# Mutating an antibody Fv against ThiS

The target was the bacterial thiamine biosynthesis protein ThiS: MNLIINGENKSFQAEQLTIREMLGHLDITQRKGVAVALNNAVIPQSQWEKHAVADGDHVEVIRATQGG

The starting Fv, numbered sequentially along each chain, was: VH: QVQLVQSGAEVKKPGASVKVSCKVSGYTSPFPGVHWVRQAPGKGLEWMGGFNIFDDEIIYAQKFQGRVTMTEDTSTDTAYMELSSLRSEDTAVYYCATFLFSSGGGLYLDPWGQGTLVTVSS VL: QSVVTQPPSVSAAPGQKVTISCSGSSSNIDEAGVSWYQQLPGTAPKLLIYDNNQRPSGIPDRFSGSKSGTSATLGITGLQTGDEADYYCGTLDLKTGVTVFGGGTKLTVL

Folding the sequences together gives this model.
């Protein structure tokens, strides 16, 4: 499966992949301060365990910033 | 095609509450909720609150904290905004809008509901 | 006081060009995308520009957007009387997750 994550091509050796599993492959284990959009649509964190990504999806992984 | 249809205009007395509904149709993803924006006569757009993408919680603009509740019913794809302890300054058109997120790191509101006029008068 | 500021009004003659500025900060415009909304009298706002410079389907190319640092600009060329409206910029504050609007700019076509 191939995804475009934050503008970069990533390949995964999986035919079925949830958002939670995708984030695990990226070493992102926390929810707070992390958002995910698939093809411009934000997917709520509560759906990450169930929502599958599709081959060729455009994924944005967004982190909240800290003020100085 | 996504559409947002809001409940009709309301007239309220000071001290009352109002609950505006926003039915979303044509949406193909899980319903992520909406953002609520109001506009007093002759004034600019004022964001009231909405779904916070970073923690799956509703975040309220500080000005309305304690007076506003935003809820959703995912079985009917309908969002609600309830504003309590109304004052004349709350007279405004209240809009709901869905949101999208772009690769440029932007959240933008599209489409918007038609607006709901709430008039607060004694 | 708006965290993101716009001039309160601009004006130009039909056929001319106008620009509308939107000034913010490092936690919003600098780091997040900018959207622009047109509000014709008596109507809901309508998305004109997203992601700094992208036009939704149906928006003519005489509307353009750009961003540099903490500032964004909406450009309108070939002004028509039907362009008289209020224009709002919007962005996300990445520090807090809140949506931020500019104060709005009234465009008059003289």
């Amino acid at each position: 499966m191939n995804l475009i994550i934050n503008g970069e091509n990533k390949s995964f050796q999986a035919e079925q992949l949830t958002i939670r599993e995708m984030l695990g492959h990226l070493d992102i284990t926390q929810r707070k301060g992390v958002a995910v959009a698939l093809n411009n649509a934000v997917i709520p964190q509560s759906q990450w365990e169930k929502h599958a990504v599709a081959d060729g999806d455009h994924v944005e992984v967004i982190r909240a910033t800290q003020g100085g | 095609q996504v559409q947002l249809v809001q409940s009709g205009a309301e007239v309220k007395k000071p001290g009352a509450s109002v609950k505006v509904s926003c039915k979303v149709s044509g949406y193909t993803s899980p319903f992520p909720g909406v953002h609520w924006v109001r506009q007093a006569p002759g004034k600019g757009l004022e964001w009231m609150g909405g779904f916070n993408i970073f923690d799956d919680e509703i975040i309220y603009a500080q000005k309305f904290q304690g007076r506003v509740t935003m809820t959703e019913d995912t079985s009917t794809d309908t969002a609600y905004m309830e504003l309590s302890s109304l004052r004349s300054e709350d007279t405004a058109v209240y809009y709901c809008a869905t949101f999208l997120f772009s690769s440029g790191g932007g959240l933008y509101l599209d489409p918007w509901g038609q607006g709901t006029l709430v008039t607060v008068s004694s | 006081q708006s965290v993101v500021t716009q001039p309160p009004s601009v004006s130009a003659a039909p056929g001319q060009k106008v620009t509308i500025s939107c000034s913010g900060s490092s936690s919003n415009i600098d780091e997040a995308g900018v959207s622009w909304y047109q509000q014709l009298p008596g109507t809901a706002p309508k998305l004109l520009i997203y992601d700094n410079n992208q036009r939704p389907s149906g928006i003519p190319d005489r509307f353009s957007g750009s961003k540099s640092g903490t500032s964004a600009t909406l450009g309108i060329t070939g002004l028509q009387t039907g362009d008289e409206a209020d224009y709002y910029c919007g962005t996300l504050d990445l520090k807090t997750g809140v949506t931020v609007f500019g104060g709005g700019t009234k465009l008059t076509v003289l």

Every structure and binding outcome here came from prediction, not measurement.

## CDR-H3 and the target's strands

Round 1 combined heavy-chain p.Phe99Leu/p.Phe101Tyr with light-chain p.Thr99Val, and predicted affinity fell relative to the starting design, the initial reference. Both heavy-chain phenylalanines had rested against target Val42, and neither replacement did. Tyr101 kept the backbone hydrogen bond with target Asn40 and reached Glu60, while heavy-chain Pro30 picked up target Ile43 and Pro44. Light-chain position 99 stayed off the target. Uncovering the hydrophobic Val42 may have been the cost.

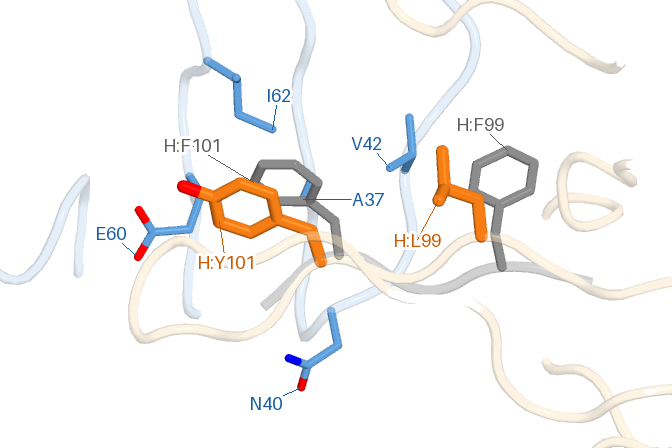
Heavy-chain p.Phe99Leu/p.Phe101Tyr near target Asn40, Val42, Glu60 and Ile62, with old side chains gray, new ones orange and target residues blue. The close-ups each come from a single predicted structure, whose polar contacts are dashed; only those that persist from model to model count as bonds in the text.

## CDR-H2 and its neighbors

Following heavy-chain p.Phe54Tyr in round 2, the modelled complex was far less stable. Phe54 had nestled among target Gly33, Val34, Ala35, Ile62, Arg63 and Ala64, its backbone hydrogen-bonded to Gly33 and Gln45. The variant could not be placed reliably on the target. Tyrosine adds only a hydroxyl, so this largely nonpolar pocket probably lacked room or a partner for it.

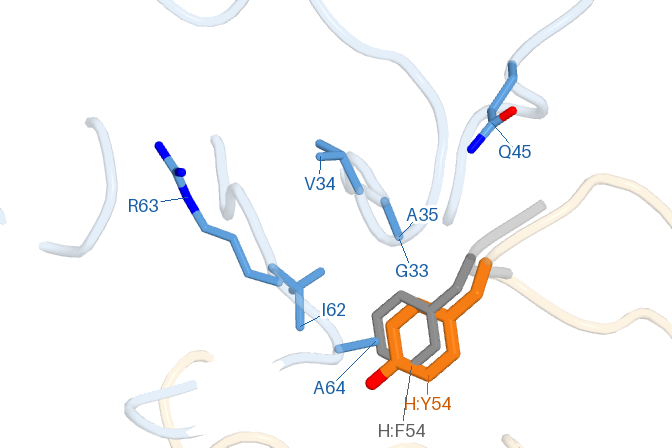
Heavy-chain p.Phe54Tyr among target Gly33, Ala35, Ile62 and Ala64.

In round 3, the expected effect of heavy-chain p.Phe54Met on affinity was strongly detrimental. Again, no dependable binding mode emerged. Methionine is hydrophobic but slender and flexible, which suggested that the pocket needed the shape of a flat ring as well as a greasy occupant.

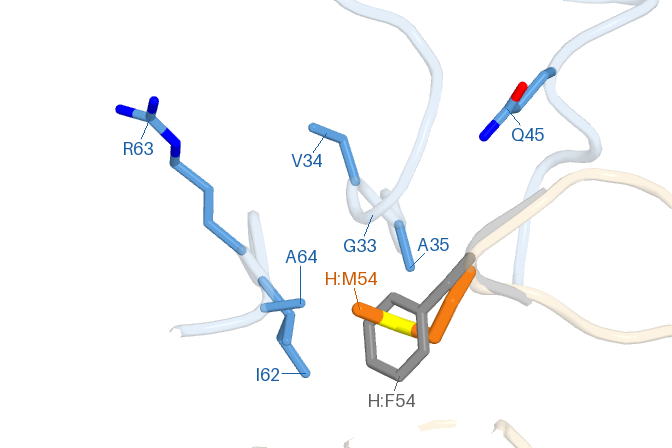
Heavy-chain p.Phe54Met among target Gly33, Ala35, Ile62 and Ala64.

The predicted affinity conferred by round 4's heavy-chain p.Phe54Asn/p.Asp56Ser/p.Phe101Tyr trailed far behind that of the reference. Asp56 had lain against target Pro44 and Gln45 and hydrogen-bonded to the backbone of Gln45 and Ser46, at the start of a helix, where a carboxylate is often welcome. Shortening it while making position 54 polar plausibly undid both anchors, though the pose was too uncertain to tell.

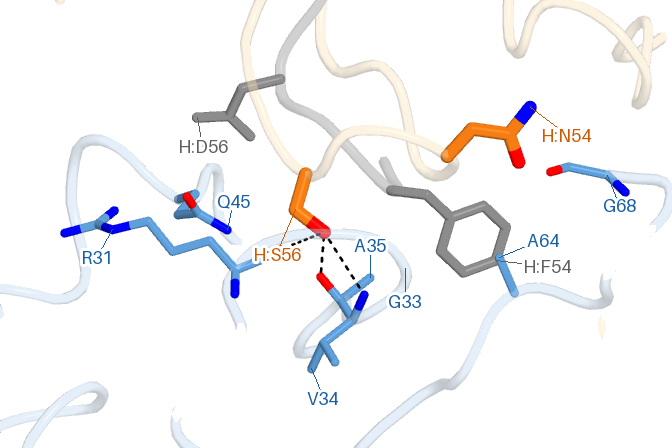
Heavy-chain p.Phe54Asn/p.Asp56Ser near target Gly33, Ala35, Gln45 and Ala64.

With heavy-chain p.Ser29Gly/p.Asp56Asn/p.Phe101Ala in round 5, predicted binding suffered badly. Ser29 had no lasting contact to lose. However, asparagine removed the charge at the target helix, and alanine removed the ring covering target Ala37, Val42 and Ile62. Either could have mattered, and no trustworthy complex was available to inspect.

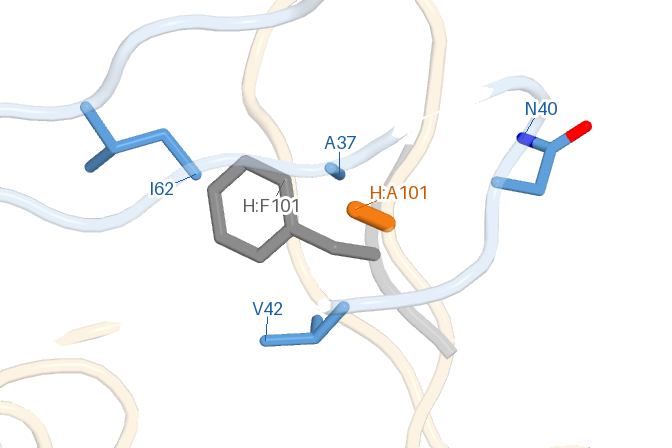
Heavy-chain p.Phe101Ala beside target Ala37, Asn40, Val42 and Ile62.

For round 6's heavy-chain p.Ile53Thr/p.Phe54Val/p.Leu100Ile variant, computed affinity dropped steeply. In the reference, Ile53 sat against target Ala35 and Val42, while Leu100 only grazed Asn40. The variant found no convincing placement, perhaps because a smaller, more polar residue at 53 and a short one at 54 left adjoining hydrophobic surfaces unfilled.

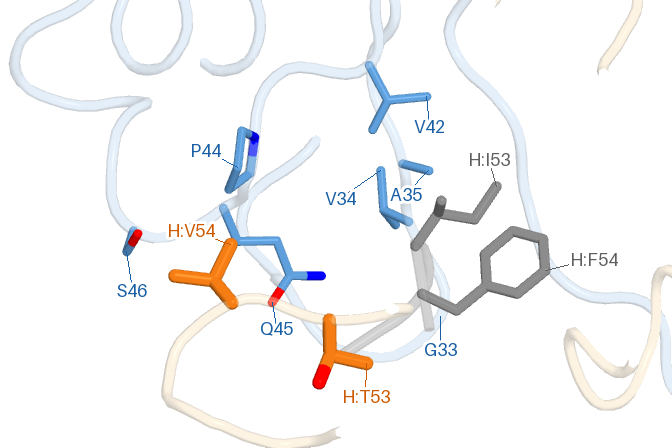
Heavy-chain p.Ile53Thr/p.Phe54Val overlaid on the earlier design's pose, near target Gly33, Ala35 and Val42.

## The CDR-H3 and CDR-L3 loops

After round 7 introduced heavy-chain p.Leu100Gly/p.Tyr108Arg and light-chain p.Leu94Gly, the predicted complex was much less stable. The heavy-chain pair had merely brushed target Asn40, whereas light-chain Leu94 had touched target Thr65 and hydrogen-bonded to it through the backbone. The variant's position was unresolved. The new glycines might have loosened both loops, since glycine allows a backbone many more conformations.

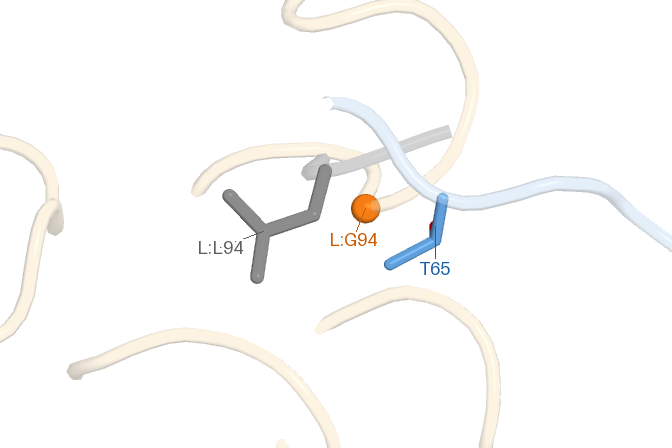
Light-chain p.Leu94Gly overlaid on the earlier design's pose, beside target Thr65.

Round 8 paired heavy-chain p.Phe101Ile with light-chain p.Ala32Asp/p.Leu94Tyr; the predicted effect on affinity was beneficial, and this became the reference. Ile101 still covered target Ala37, Val42 and Ile62, added Glu60, and hydrogen-bonded to Asn40 through its backbone, so a branched aliphatic residue evidently could serve here. Heavy-chain Pro30 gained target Pro44, while heavy-chain Phe99 let go of Val42.

On the light chain, Asp32 stayed clear of the target, and Tyr94 gave up the bonds to target Thr65 for a glancing touch on Ala64. Those bonds thus appeared dispensable, but no single mutation could be credited with the gain.

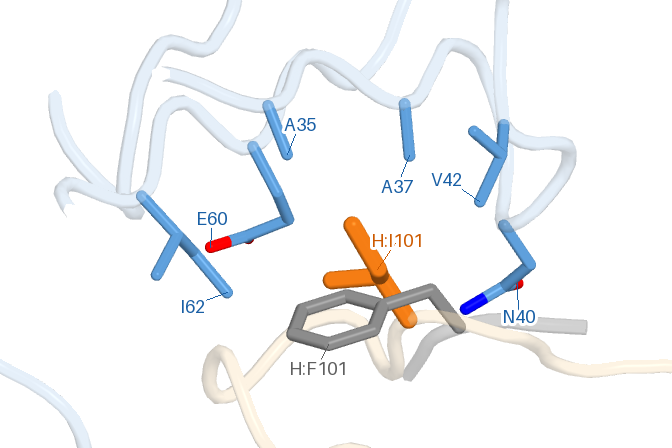
Heavy-chain p.Phe101Ile beside target Ala37, Asn40, Val42, Glu60 and Ile62.

## CDR-H1 and the surrounding loops

In round 9, the modelled affinity of heavy-chain p.Ser29Tyr/p.Pro30Ser/p.Phe54Lys fell well short of the new reference. Ser29 had skimmed target Ile43, and Pro30 had leaned on Ile43, Pro44 and Gln47. No credible pose remained. Putting a charge into the pocket of heavy-chain Phe54 was a likely cause, though losing the rigid proline could have contributed.

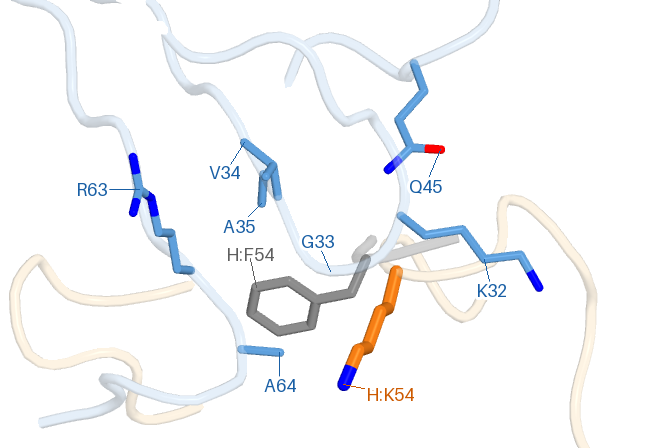
Heavy-chain p.Phe54Lys overlaid on the earlier design's pose, near target Gly33, Ala35, Arg63 and Ala64.

With heavy-chain p.Pro32Ala and light-chain p.Gly97Phe/p.Val98Tyr in round 10, predicted binding improved, and all three were carried forward. Heavy-chain Ala32 met target Pro44, which the proline had not, while heavy-chain Pro30 lost that contact and heavy-chain Phe99 regained target Val42. Light-chain Phe97 reached target Ala64, and light-chain Tyr94 settled against it too; Tyr98 did not engage the target. Added nonpolar contact on both chains offered a reasonable explanation.

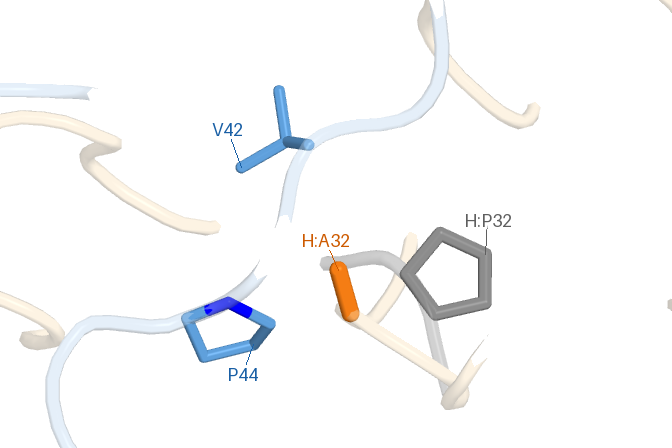
Heavy-chain p.Pro32Ala beside target Val42 and Pro44.

For round 11's combination of heavy-chain p.Ala32Ile/p.Ile53Leu and light-chain p.Glu31Thr, expected affinity sank far below the updated reference. Heavy-chain Ile32 reached target Val42 as well as Pro44, but Leu53 lost Val42 and kept only Ala35. Heavy-chain Pro30 slipped off target Ile43, and light-chain Thr31 lacked the glutamate's contact with target Gly67. The bulkier residue at 32 may have crowded its neighbors, or leucine's different branching may have fitted poorly.

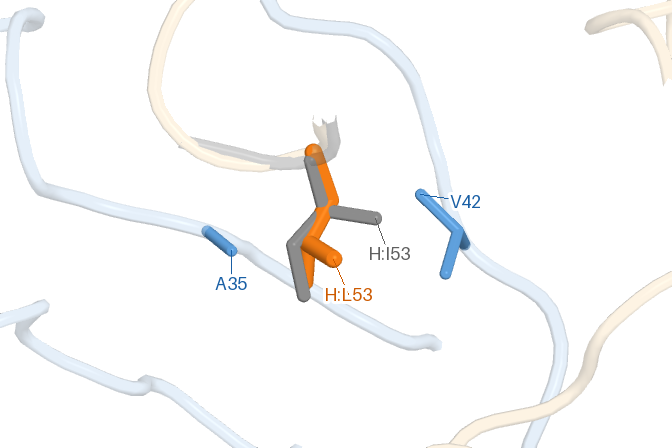
Heavy-chain p.Ile53Leu beside target Ala35 and Val42.

Following heavy-chain p.Pro30Val/p.Phe54Leu and light-chain p.Phe97Pro in round 12, the computed complex was considerably less stable. Heavy-chain Leu54 kept the backbone hydrogen bonds and still touched target Gly33 and Val34, but no longer reached Ala35, Ile62, Arg63 or Ala64. Heavy-chain Val30 held target Gln47 but traded Ile43 and His51 for Pro44. Light-chain Pro97 and Tyr94 were both out of contact with target Ala64. Preserved hydrogen bonds apparently could not offset so much lost packing.

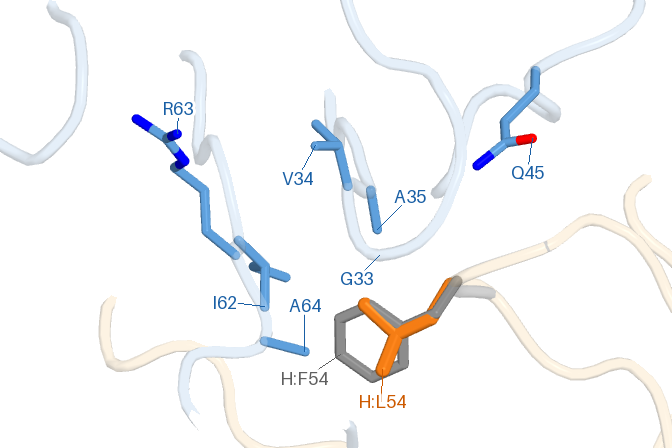
Heavy-chain p.Phe54Leu among target Gly33, Val34, Ala35, Ile62 and Ala64.

## The light chain and the interface rim

Round 13 tested light-chain p.Thr99Ile alone. Its predicted effect on affinity was favorable, and the variant became the reference. Neither residue made a persistent contact with ThiS, so the contacts did not explain the gain. Better support for CDR-L3 within the antibody was one possibility.

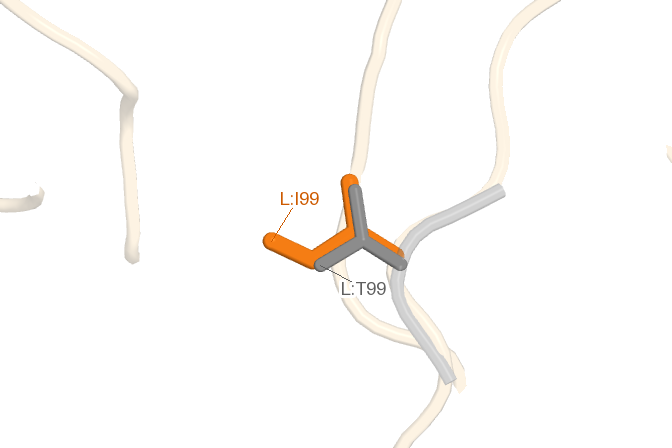
Light-chain p.Thr99Ile, with no target residue close enough to be drawn.

The affinity predicted for round 14's heavy-chain p.Asp56Met/p.Gly104Pro with light-chain p.Glu31Ile lagged far behind this reference. Methionine could not reproduce the hydrogen bonds of heavy-chain Asp56 to the target helix, nor isoleucine that of light-chain Glu31 to the backbone of target Gly67. Proline also constrained CDR-H3 where it had passed lightly over target Glu60. With the binding mode left undefined, these remained possible causes only.

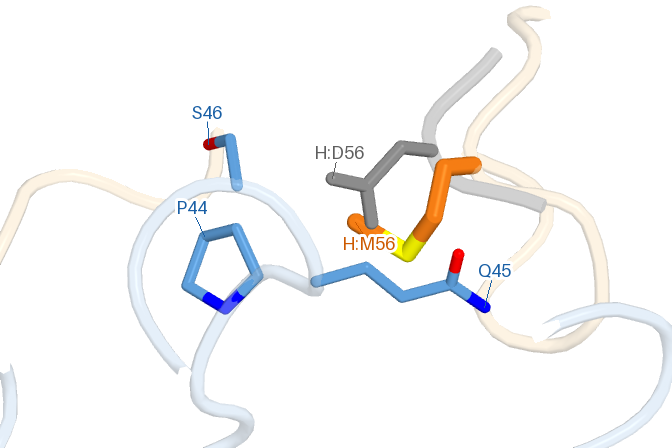
Heavy-chain p.Asp56Met beside target Pro44, Gln45 and Ser46.

With heavy-chain p.Leu100Lys/p.Ser102Asn and light-chain p.Glu31Leu in round 15, modelled binding suffered. Heavy-chain Lys100 lay against target Asn40 as the leucine had, while Asn102 lost the serine's faint contacts with Asn40 and Glu60. Light-chain Leu31 still touched target Gly67 but could not hydrogen-bond to it, which may have accounted for part of the decline.

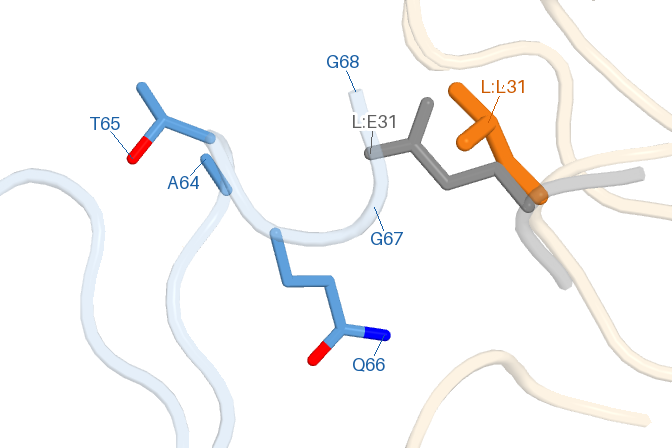
Light-chain p.Glu31Leu near target Gln66, Gly67 and Gly68.

For round 16's heavy-chain p.Pro30Ala/p.Leu100Ile/p.Gly105Asn variant, predicted affinity fell sharply. Ala30 lost the proline's hold on target Ile43, Gln47 and His51. Ile100 only skimmed target Asn40, and neighboring heavy-chain Ile101 lost its hydrogen bonds to that residue. Asn105 made firmer contact with target Ile62, but this seemed poor compensation for loosening both CDR-H1 and CDR-H3.

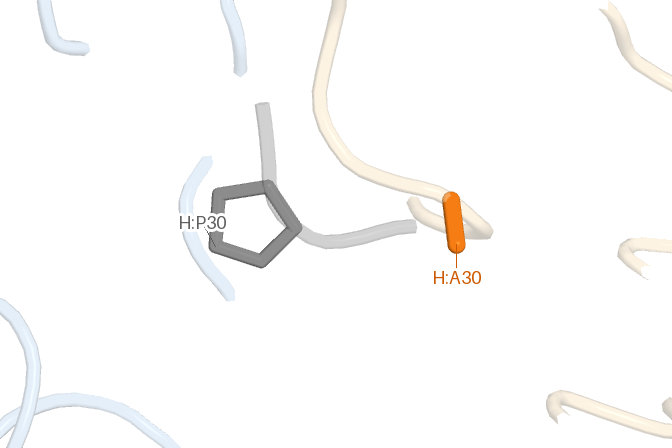
Heavy-chain p.Pro30Ala with the old binder overlaid on the new pose and no target residue close enough to be drawn.

## What ThiS wants from a binder

The best design came from round 13 and carried heavy-chain p.Pro32Ala/p.Phe101Ile and light-chain p.Ala32Asp/p.Leu94Tyr/p.Gly97Phe/p.Val98Tyr/p.Thr99Ile. It was predicted to bind far better than the start, with a confidently modelled interface.

Its sequence was: VH: QVQLVQSGAEVKKPGASVKVSCKVSGYTSPFAGVHWVRQAPGKGLEWMGGFNIFDDEIIYAQKFQGRVTMTEDTSTDTAYMELSSLRSEDTAVYYCATFLISSGGGLYLDPWGQGTLVTVSS VL: QSVVTQPPSVSAAPGQKVTISCSGSSSNIDEDGVSWYQQLPGTAPKLLIYDNNQRPSGIPDRFSGSKSGTSATLGITGLQTGDEADYYCGTLDYKTFYIVFGGGTKLTVL

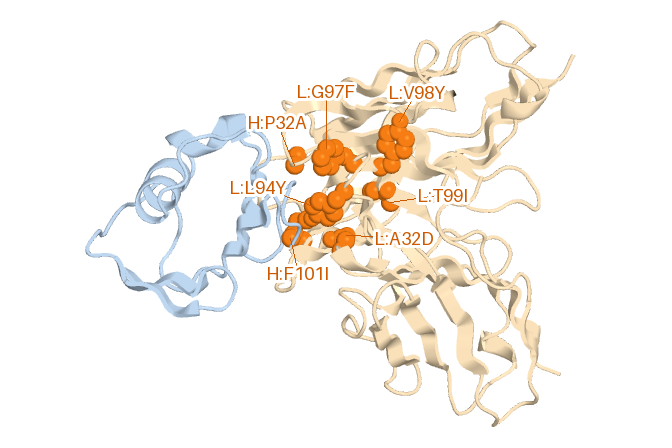
The final complex, with the target pale blue, the binder pale orange and side chains that differ from the start shown as orange spheres.

Above all, the predictions favored phenylalanine at heavy-chain 54, filling the pocket between target Gly33, Ala35, Ile62 and Ala64. Even tyrosine or methionine alone was heavily penalized.

The remaining preferences came mostly from combined mutations and were less certain. On the heavy chain, they favored Asp56 for the backbone at the start of the target helix, and hydrophobic Ile53, Phe99 and Ile101 around target Val42, with Leu100 and the backbone of 101 holding target Asn40. Pro30 suited target Ile43, Gln47 and His51, and a small Ala32 joined Phe51 at target Pro44. On the light chain, they favored aromatics at 94 and 97 beside target Ala64, Glu31 to hydrogen-bond with target Gly67, and Ile99 away from the interface.

The models argued against replacing heavy-chain Phe54 or Pro30, removing the carboxylate of heavy-chain Asp56 or light-chain Glu31, and reshaping the hydrophobic cover over target Val42 in ways that left it thinner.